Side-chain substitutions in a minibinder against a bacterial CoA-binding domain-containing protein

The target is a bacterial CoA-binding domain-containing protein, or possibly one domain of it: MSELASESSDTARARSAHRASATGGSRELAKYQDPLEIQRVLNGAKTIAVVGLSNNELRASYFVGYYLKRHGYNVIPVNPRASEILGAKSYPSLLEVPEPVDIVNVFRAPDALPEIARQTVQIGAKALWCQFGVINLEGARIAEDGGVTVVMDRCIKVEHARYVGRMHWLGFNTQRITSVRSGLQ

The starting design is a minibinder of 91 residues: SKEELKKELLKELDDVLKKNIGKPAKIVIKELKKVFEKFGFSDRQFEDFLYFIADPDKLPDPSFIISEKTAKKIYKASKFFLRYLFGEYDN

Predicted structure:
């Protein structure tokens, strides 16, 4: 009797921890996903350096870079393995970008984030934007300590389309998407 | 396992896209949502998926007809989105 109750409690805790991780909704991470800060960062930016921007049209970073360029941002590729991406010169590092940067947008392994955050502070960028799965709280703290706004585990294309772009009126109406959907549609 | 789940999800997305070539985007989006719900994804995650796959040069119109070329682009973008959803990435 007590063994069944104990296993049920442990199983419920494991499911709760797994669900929170699966949604990317930890309390520490939620600090870097504030809709008002996201909108402010996007609306105030002109120049975006994309670290890890791929020249491969089939990669997520290329999709995102193309979107940003089409929406009037000055997109600066940072990728040592290419000389040009999306019609713009690619630089081997953030430190070699010869103009002011508003957003540093990151498509790199999470382990690279602390050094990228240090460089973001060094070049005086206003925001560090870590794409889906690029989660490193040490990197976030480094950026914050340097006065840099952090967005983490969010796609800049997705958030721009959601809050700034013209895609908010998609046929399924994002206003109708709720946590409770049974019977209401 | 995660890899089996991802493989099954991609197969169902591919099936939905192929089956609905020539149909309005409204229908395709509705069928894609059913797949995401079947695999336990939240409304937020499906919304993120939609905004991720959207073509910035074409206004999202519910009546827009999904071509074979567009379906292939959506499938490829879905593969990259799912890598992020399962915590995968390339350096």
């Amino acid at each position: 009797m007590s063994e069944l109750a104990s296993e049920s409690s442990d199983t419920a805790r494991a499911r709760s921890a797994h669900r929170a991780s699966a949604t990317g909704g930890s309390r520490e991470l939620a600090k870097y996903q504030d809709p008002l800060e996201i909108q402010r960062v996007l609306n105030g930016a002109k120049t975006i350096a994309v670290v890890g921007l791929s020249n491969n049209e089939l990669r997520a970073s290329y999709f995102v870079g193309y979107y940003l360029k089409r929406h009037g941002y000055n997109v600066i590729p940072v990728n040592p393995r290419a000389s040009e991406i999306l019609g713009a010169k690619s630089y081997p590092s953030l430190l070699e970008v010869p103009e002011p940067v508003d957003i540093v947008n990151v498509f790199r392994a999470p382990d690279a984030l602390p050094e990228i955050a240090r460089q973001t502070v060094q070049i005086g960028a206003k925001a560090l934007w870590c794409q889906f799965g690029v989660i490193n709280l040490e990197g976030a703290r480094i950026a914050e300590d340097g006065g840099v706004t952090v967005v983490m585990d969010r796609c800049i294309k997705v958030e721009h389309a959601r809050y700034v772009g013209r895609m908010h009126w998609l046929g399924f109406n994002t206003q109708r998407i709720t946590s409770v959907r049974s019977g209401l549609q | 396992s995660k890899e089996e789940l991802k493989k099954e999800l991609l197969k169902e997305l591919d099936d939905v896209l192929k089956k609905n070539i020539g149909k309005p985007a409204k229908i395709v989006i509705k069928e894609l949502k059913k797949v995401f719900e079947k695999f336990g994804f939240s409304d937020r995650q499906f919304e993120d998926f939609l905004y991720f796959i959207a073509d910035p040069d074409k206004l999202p119109d519910p009546s827009f007809i999904i071509s074979e070329k567009t379906a292939k682009k959506i499938y490829k973008a879905s593969k990259f989105f799912l890598r992020y959803l399962f915590g995968e990435y390339d350096n």

The site combines nonpolar target residues, including L58, A60, F63, F132, V158 and M167, with the arginines R59, R70 and R162. Binder helix 3 lies against the target stretch from R154 to R162, the following binder loop reaches target Y66, R70 and M167, and binder helix 4 covers target L58, F63 and F132. Every structure and binding outcome described here is a computational prediction, not a measurement. Each mutant is made from the working design, the best sequence up to that point, and compared with it.

1. D57→F replaces a binder loop aspartate that hydrogen-bonds to target Y66 and forms a salt bridge with target R70. If this substitution is made, predicted binding is likely to be comparable, and the working design keeps D57. The phenylalanine only grazes target W169. The binder shifts, bringing its F41 against target H18 and exchanging a backbone hydrogen bond to target K157 for a packing contact. Either the aspartate's polar contacts are worth little or the new packing makes up for them.

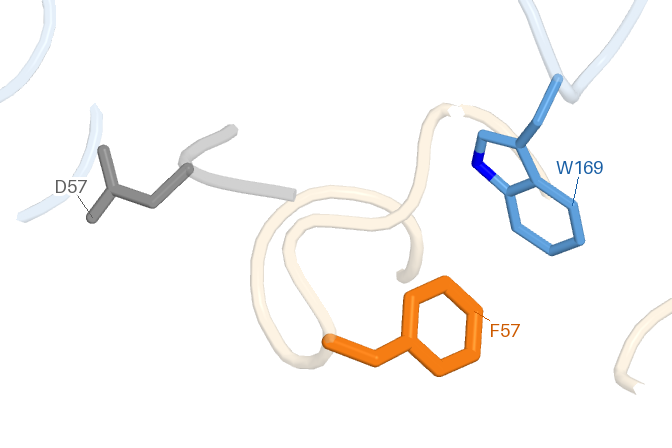
Binder D57→F near target W169, with the old binder laid onto the new pose, the old side chain gray, the new one orange and the target blue. In every panel, a dashed line is a polar contact in that particular model; some don't hold up in repeat predictions, and the text doesn't count them.

2. A77→E puts an acid in binder helix 4, where alanine rests against target F63. One would expect this mutant to bind about as tightly as the working design, and it is set aside. Glutamate still meets F63, while in the shifted pose binder Y89 gains target R108 and binder K76 leaves target L58. The methylene groups of glutamate may stand in for the alanine methyl.

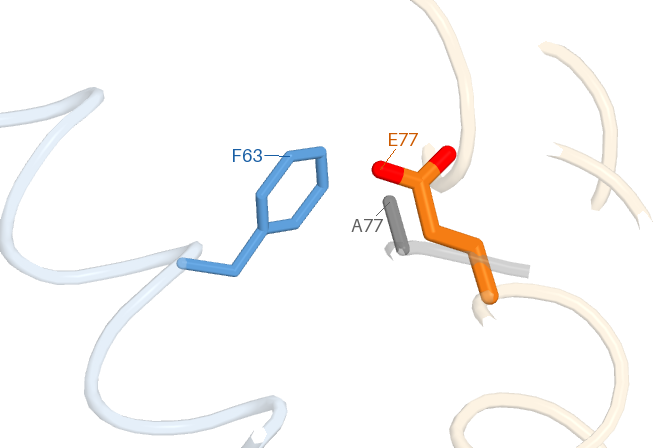
Binder A77→E beside target F63.

3. F80→I exchanges an aromatic ring in binder helix 4, lying against target L58 and R59, for a smaller, branched side chain. Predicted binding goes up, and this mutant becomes the working design. Isoleucine keeps the contact with L58 and reaches target A60 and F63. As the binder resettles, its Y84 gains a hydrogen bond to target Q131, and its R83 moves away from the like charge of target R59. The compact side chain probably fits this nonpolar patch better and lets the helix sit more favorably.

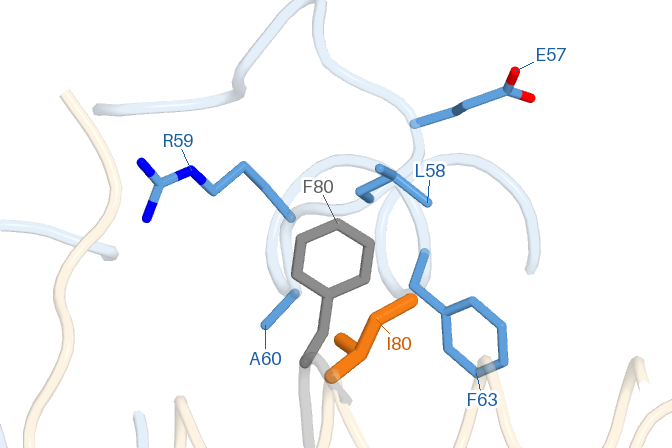
Binder F80→I among target E57, L58, R59, A60 and F63.

4. I29→F enlarges a residue of binder helix 2 that now only brushes target L170. With this substitution, modelled binding is comparable, so I29 stays. The ring lies against target I177, and the shifted pose returns binder P56 to target Y67. These added contacts bring no evident benefit.

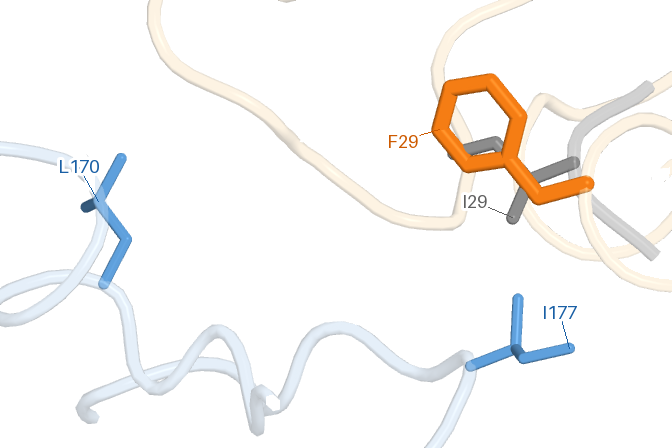
Binder I29→F with target L170 and I177.

5. R44→I removes an arginine from binder helix 3 that forms a salt bridge with target E159 but also sits near the like charges of target R154 and R162. One would expect the mutant to bind far more weakly than the working design, and it is dropped. No reliable pose emerges, so the contacts of isoleucine cannot be described. A reasonable inference is that pairing with E159 helps to position the helix and outweighs any repulsion from the neighboring arginines.

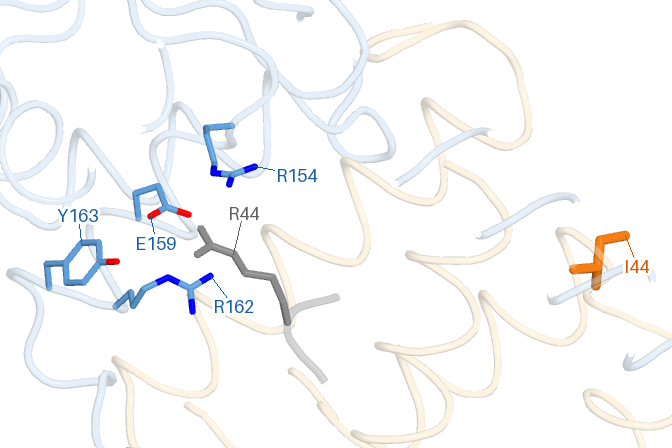
Binder R44→I, laid onto the earlier design's pose, with target R154, E159, R162 and Y163.

6. D55→W places a large aromatic group in the binder loop, where aspartate makes only glancing contact with target M167. Computed binding stays put, and the substitution is not kept. Tryptophan merely skims target M167 and S179, while binder Y51 loses M167 and binder A77 loses target F63 as the pose moves. The indole apparently finds no pocket in which to bury itself.

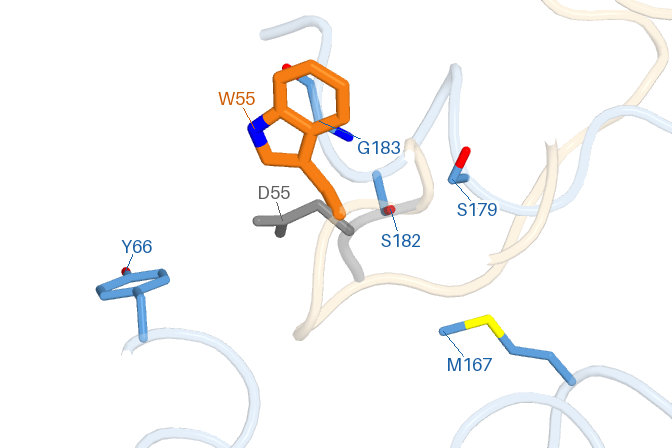
Binder D55→W with target Y66, M167, S179, S182 and G183.

7. D61→W alters a binder loop residue that has no consistent partner on the target. If it is made, binding is expected to be comparable, and the working design is unchanged. Tryptophan settles against target H168, and the repositioned binder picks up target Y67, R166 and W169. Binder Y51 and A54 both leave target M167, however, so gains and losses may cancel.

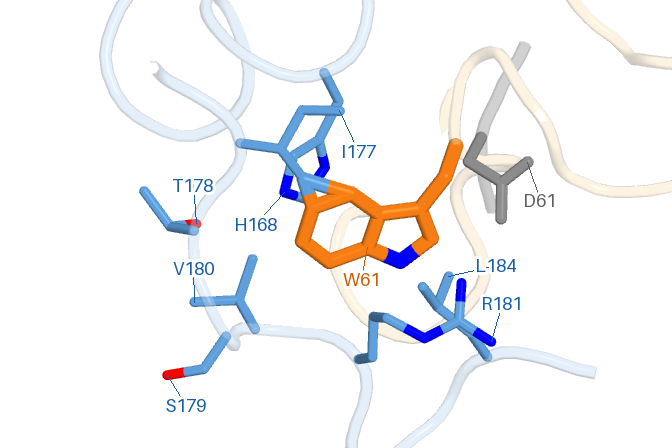
Binder D61→W with target H168, I177 through R181, and L184.

8. R83→E reverses a charge in binder helix 4, at a residue that lightly touches target L58. One would expect this mutant to bind more tightly, and it becomes the working design, now F80→I/R83→E. Glutamate makes no persistent contact of its own, although the pose adjusts so that binder P56 meets target Y66 and binder P60 meets target M167. Direct contacts at position 83 do not explain the gain. Longer-range electrostatics may, since an acid should suit the neighborhood of target R59 better than another arginine does.

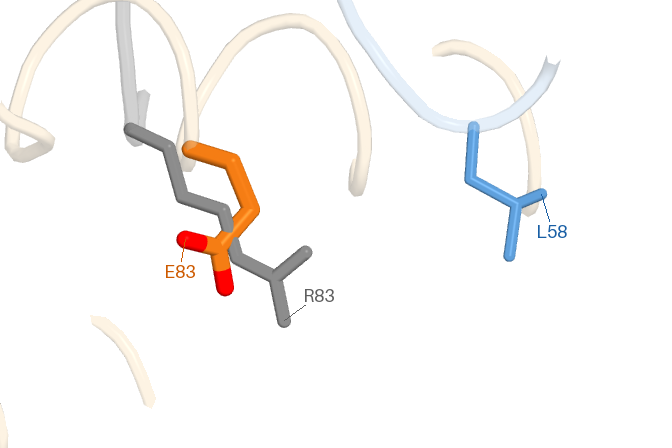
Binder R83→E near target L58.

9. P56→D replaces a binder loop proline that leans on target Y66. Predicted binding rises, and the working design becomes P56→D/F80→I/R83→E. Aspartate forms a salt bridge with target R70 and a hydrogen bond with target H71, while the pose holds still. The gain is therefore probably local, with a short carboxylate satisfying polar side chains that proline cannot.

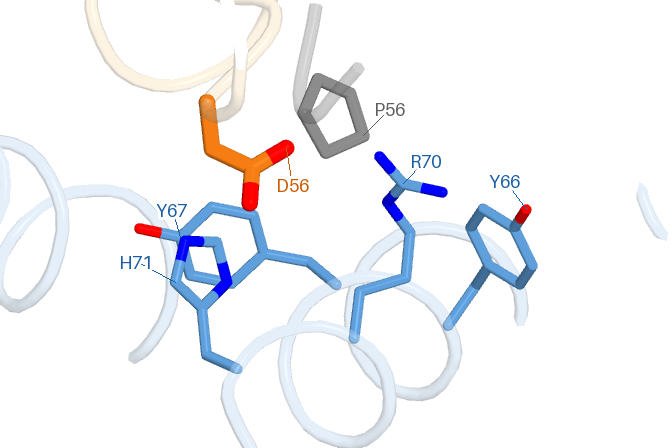
Binder P56→D with target Y66, Y67, R70 and H71.

10. L59→I moves the branch point of a binder loop side chain that skims target R166, M167, H168 and W169. With this change, predicted binding is much the same, and leucine is retained. Isoleucine has no lasting contact with the target, and elsewhere binder F86 meets target A17. The light contacts of the leucine seem to contribute little.

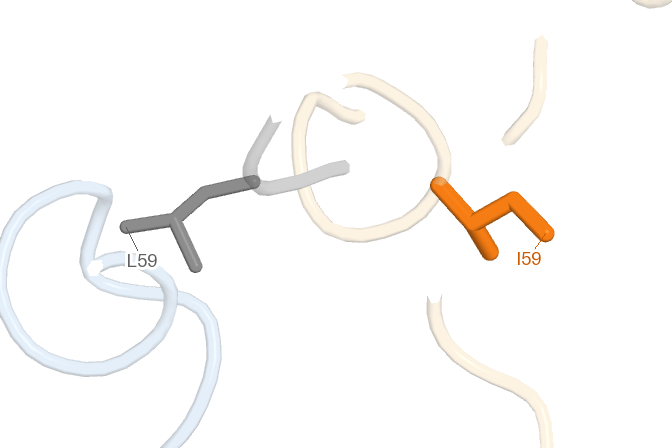
Binder L59→I, with the old binder laid onto the new pose and no target residue near enough to draw.

11. I80→F restores the original ring in binder helix 4, where isoleucine sits against target L58, A60 and F63. One would expect weaker binding than with the working design, which keeps I80. Phenylalanine touches the same residues and also target R59, and binder E83 gains a salt bridge to R59 and a hydrogen bond to the backbone of A60. The pose shifts, however, and hydrogen bonds are lost from binder Y84 to target Q131 and F132, and from binder A54 to target K157. Isoleucine is thus preferred in both backgrounds, probably because the bulkier ring seats the binder less well overall.

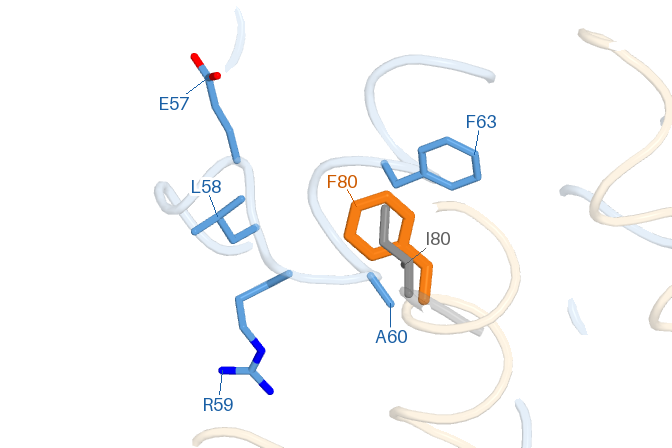
Binder I80→F among target E57, L58, R59, A60 and F63.

12. Y84→M removes a tyrosine of binder helix 4 that contacts target A60, F107, Q131 and F132, with hydrogen bonds to Q131 and the backbone of F132. Modelled binding holds level, and tyrosine stays. Methionine lies against target A60, F132 and C155. Binder Y89 trades target A109 and P110 for F107, and binder A54 loses its hydrogen bond to target K157. Nonpolar filling appears sufficient here, which also suggests that the lost hydrogen bonds alone do not account for mutant 11.

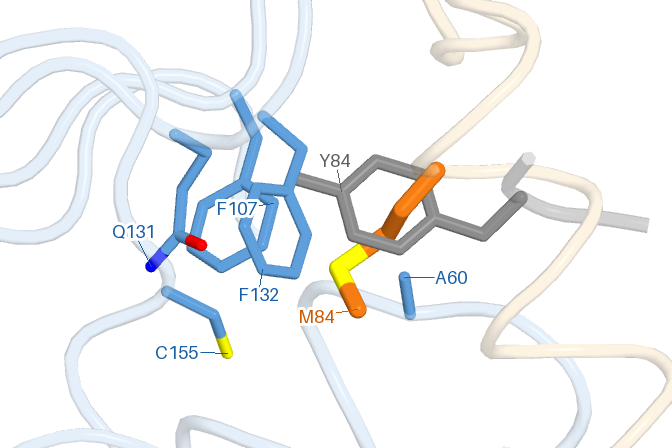
Binder Y84→M with target A60, F107, Q131, F132 and C155.

13. D48→M replaces an aspartate in binder helix 3 that rests on target F132 and V158 and forms a salt bridge with target R162, close to the like charge of target E159. If it is made, predicted binding is poorer, so D48 remains. Methionine retains only V158. The pose moves and binder R44 loses its salt bridge to E159, although binder D55 gains one to target R70. The aspartate seems to support a network of charges that extends beyond its own pairing.

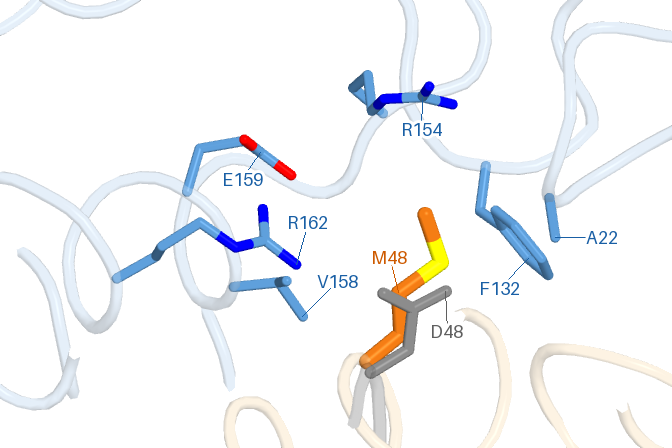
Binder D48→M with target A22, F132, R154, V158, E159 and R162.

14. Q45→M changes a residue of binder helix 3 in marginal contact with target A22. One would expect the mutant to bind about as tightly as the working design, and it is not carried forward. The pose shifts, but methionine finds no regular partner. Although it adjoins binder R44, this position appears to take little part in recognition.

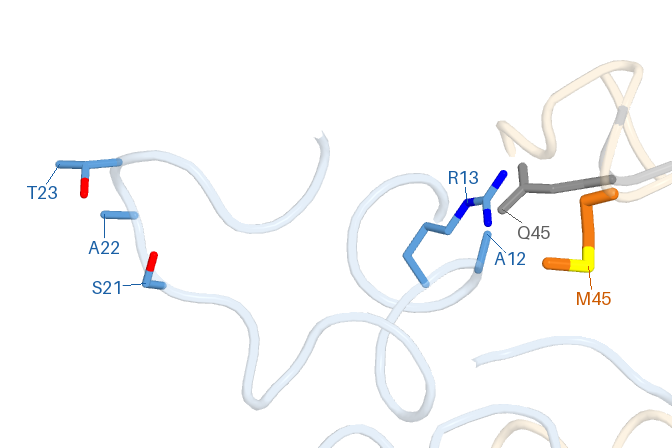
Binder Q45→M with target A12, R13, S21, A22 and T23.

15. P24→E introduces an acid at a binder loop position with no settled target contact. Predicted binding stays where it is, and proline is kept. Glutamate also remains clear of the target. In the altered pose, binder K2 and F86 meet target A17 and the backbone of binder G87 hydrogen-bonds to target R19, without evident benefit. Added negative charge seems to help only in particular places.

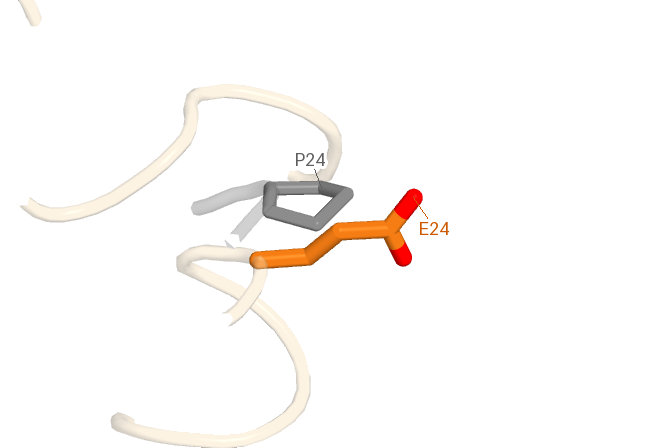
Binder P24→E, with no target residue near enough to draw.

16. D48→L substitutes a nonpolar side chain of similar shape for the binder aspartate that pairs with target R162 and touches target F132 and V158. If it is made, binding is expected to be poorer, and the working design again keeps D48. Leucine retains only F132. The displaced binder makes new contacts, including a salt bridge from its K76 to target E57, but its R44 once more parts from target E159. Since leucine and methionine share this loss, the missing carboxylate is a likelier cause than the shape of either replacement.

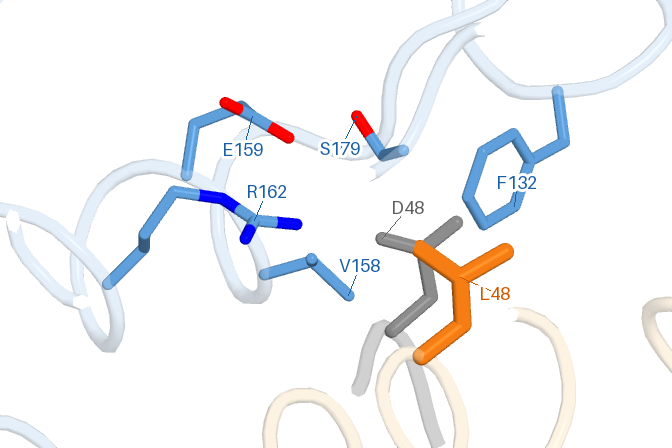
Binder D48→L with target F132, V158, E159, R162 and S179.

17. P60→E replaces a binder loop proline that lies against target W169. One would expect this mutant to bind about as tightly as the working design, which stays as it is. Glutamate preserves the contact with W169, while binder D55 gains a salt bridge to target R70 and binder D56 loses its hydrogen bond to target H71. The loop appears to exchange one polar contact for another of similar value.

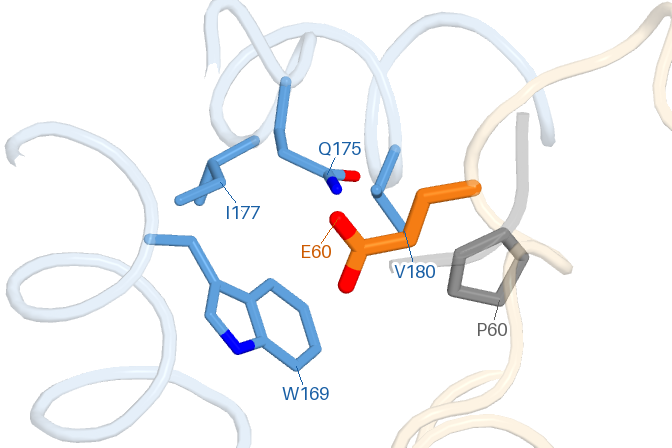
Binder P60→E, with the old binder laid onto the new pose, near target W169, Q175, I177 and V180.

The best design of the series is P56→D/F80→I/R83→E. Its interface is modelled with confidence, and it is predicted to bind far better than the starting design.

Its sequence is: SKEELKKELLKELDDVLKKNIGKPAKIVIKELKKVFEKFGFSDRQFEDFLYFIADDDKLPDPSFIISEKTAKKIYKASKIFLEYLFGEYDN

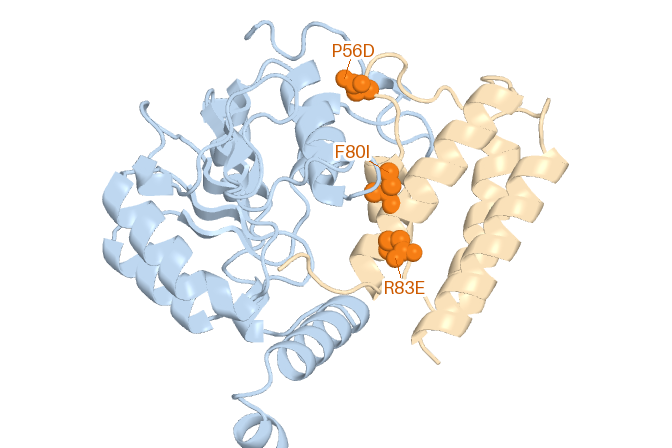
The whole final complex, with the target pale blue, the binder pale orange and the side chains of P56→D/F80→I/R83→E as orange spheres.

Against this target, the predictions favor a binder whose helix 3 presents complementary charges: arginine at 44 for target E159 and aspartate at 48 for target R162. Every nonpolar replacement tried at these positions lowers predicted binding, most severely at 44. Binder E47 also pairs with R162, and binder Y51 and F52 cover the surface around target V158, but their importance is untested.

In binder helix 4, the predictions favor compact isoleucine over phenylalanine at 80, facing target L58, A60 and F63. Binder position 84 accepts either tyrosine or methionine against target A60 and F132, and position 83 does better with glutamate than with arginine. In the binder loop, aspartate is preferred to proline at 56, within reach of target R70 and H71. Aromatic bulk at binder positions 29, 55, 57 and 61 brings no clear predicted gain, nor do acids at 24, 60 and 77. The things to avoid are loss of charge at binder position 44 or 48, a bulky ring at 80 and arginine at 83.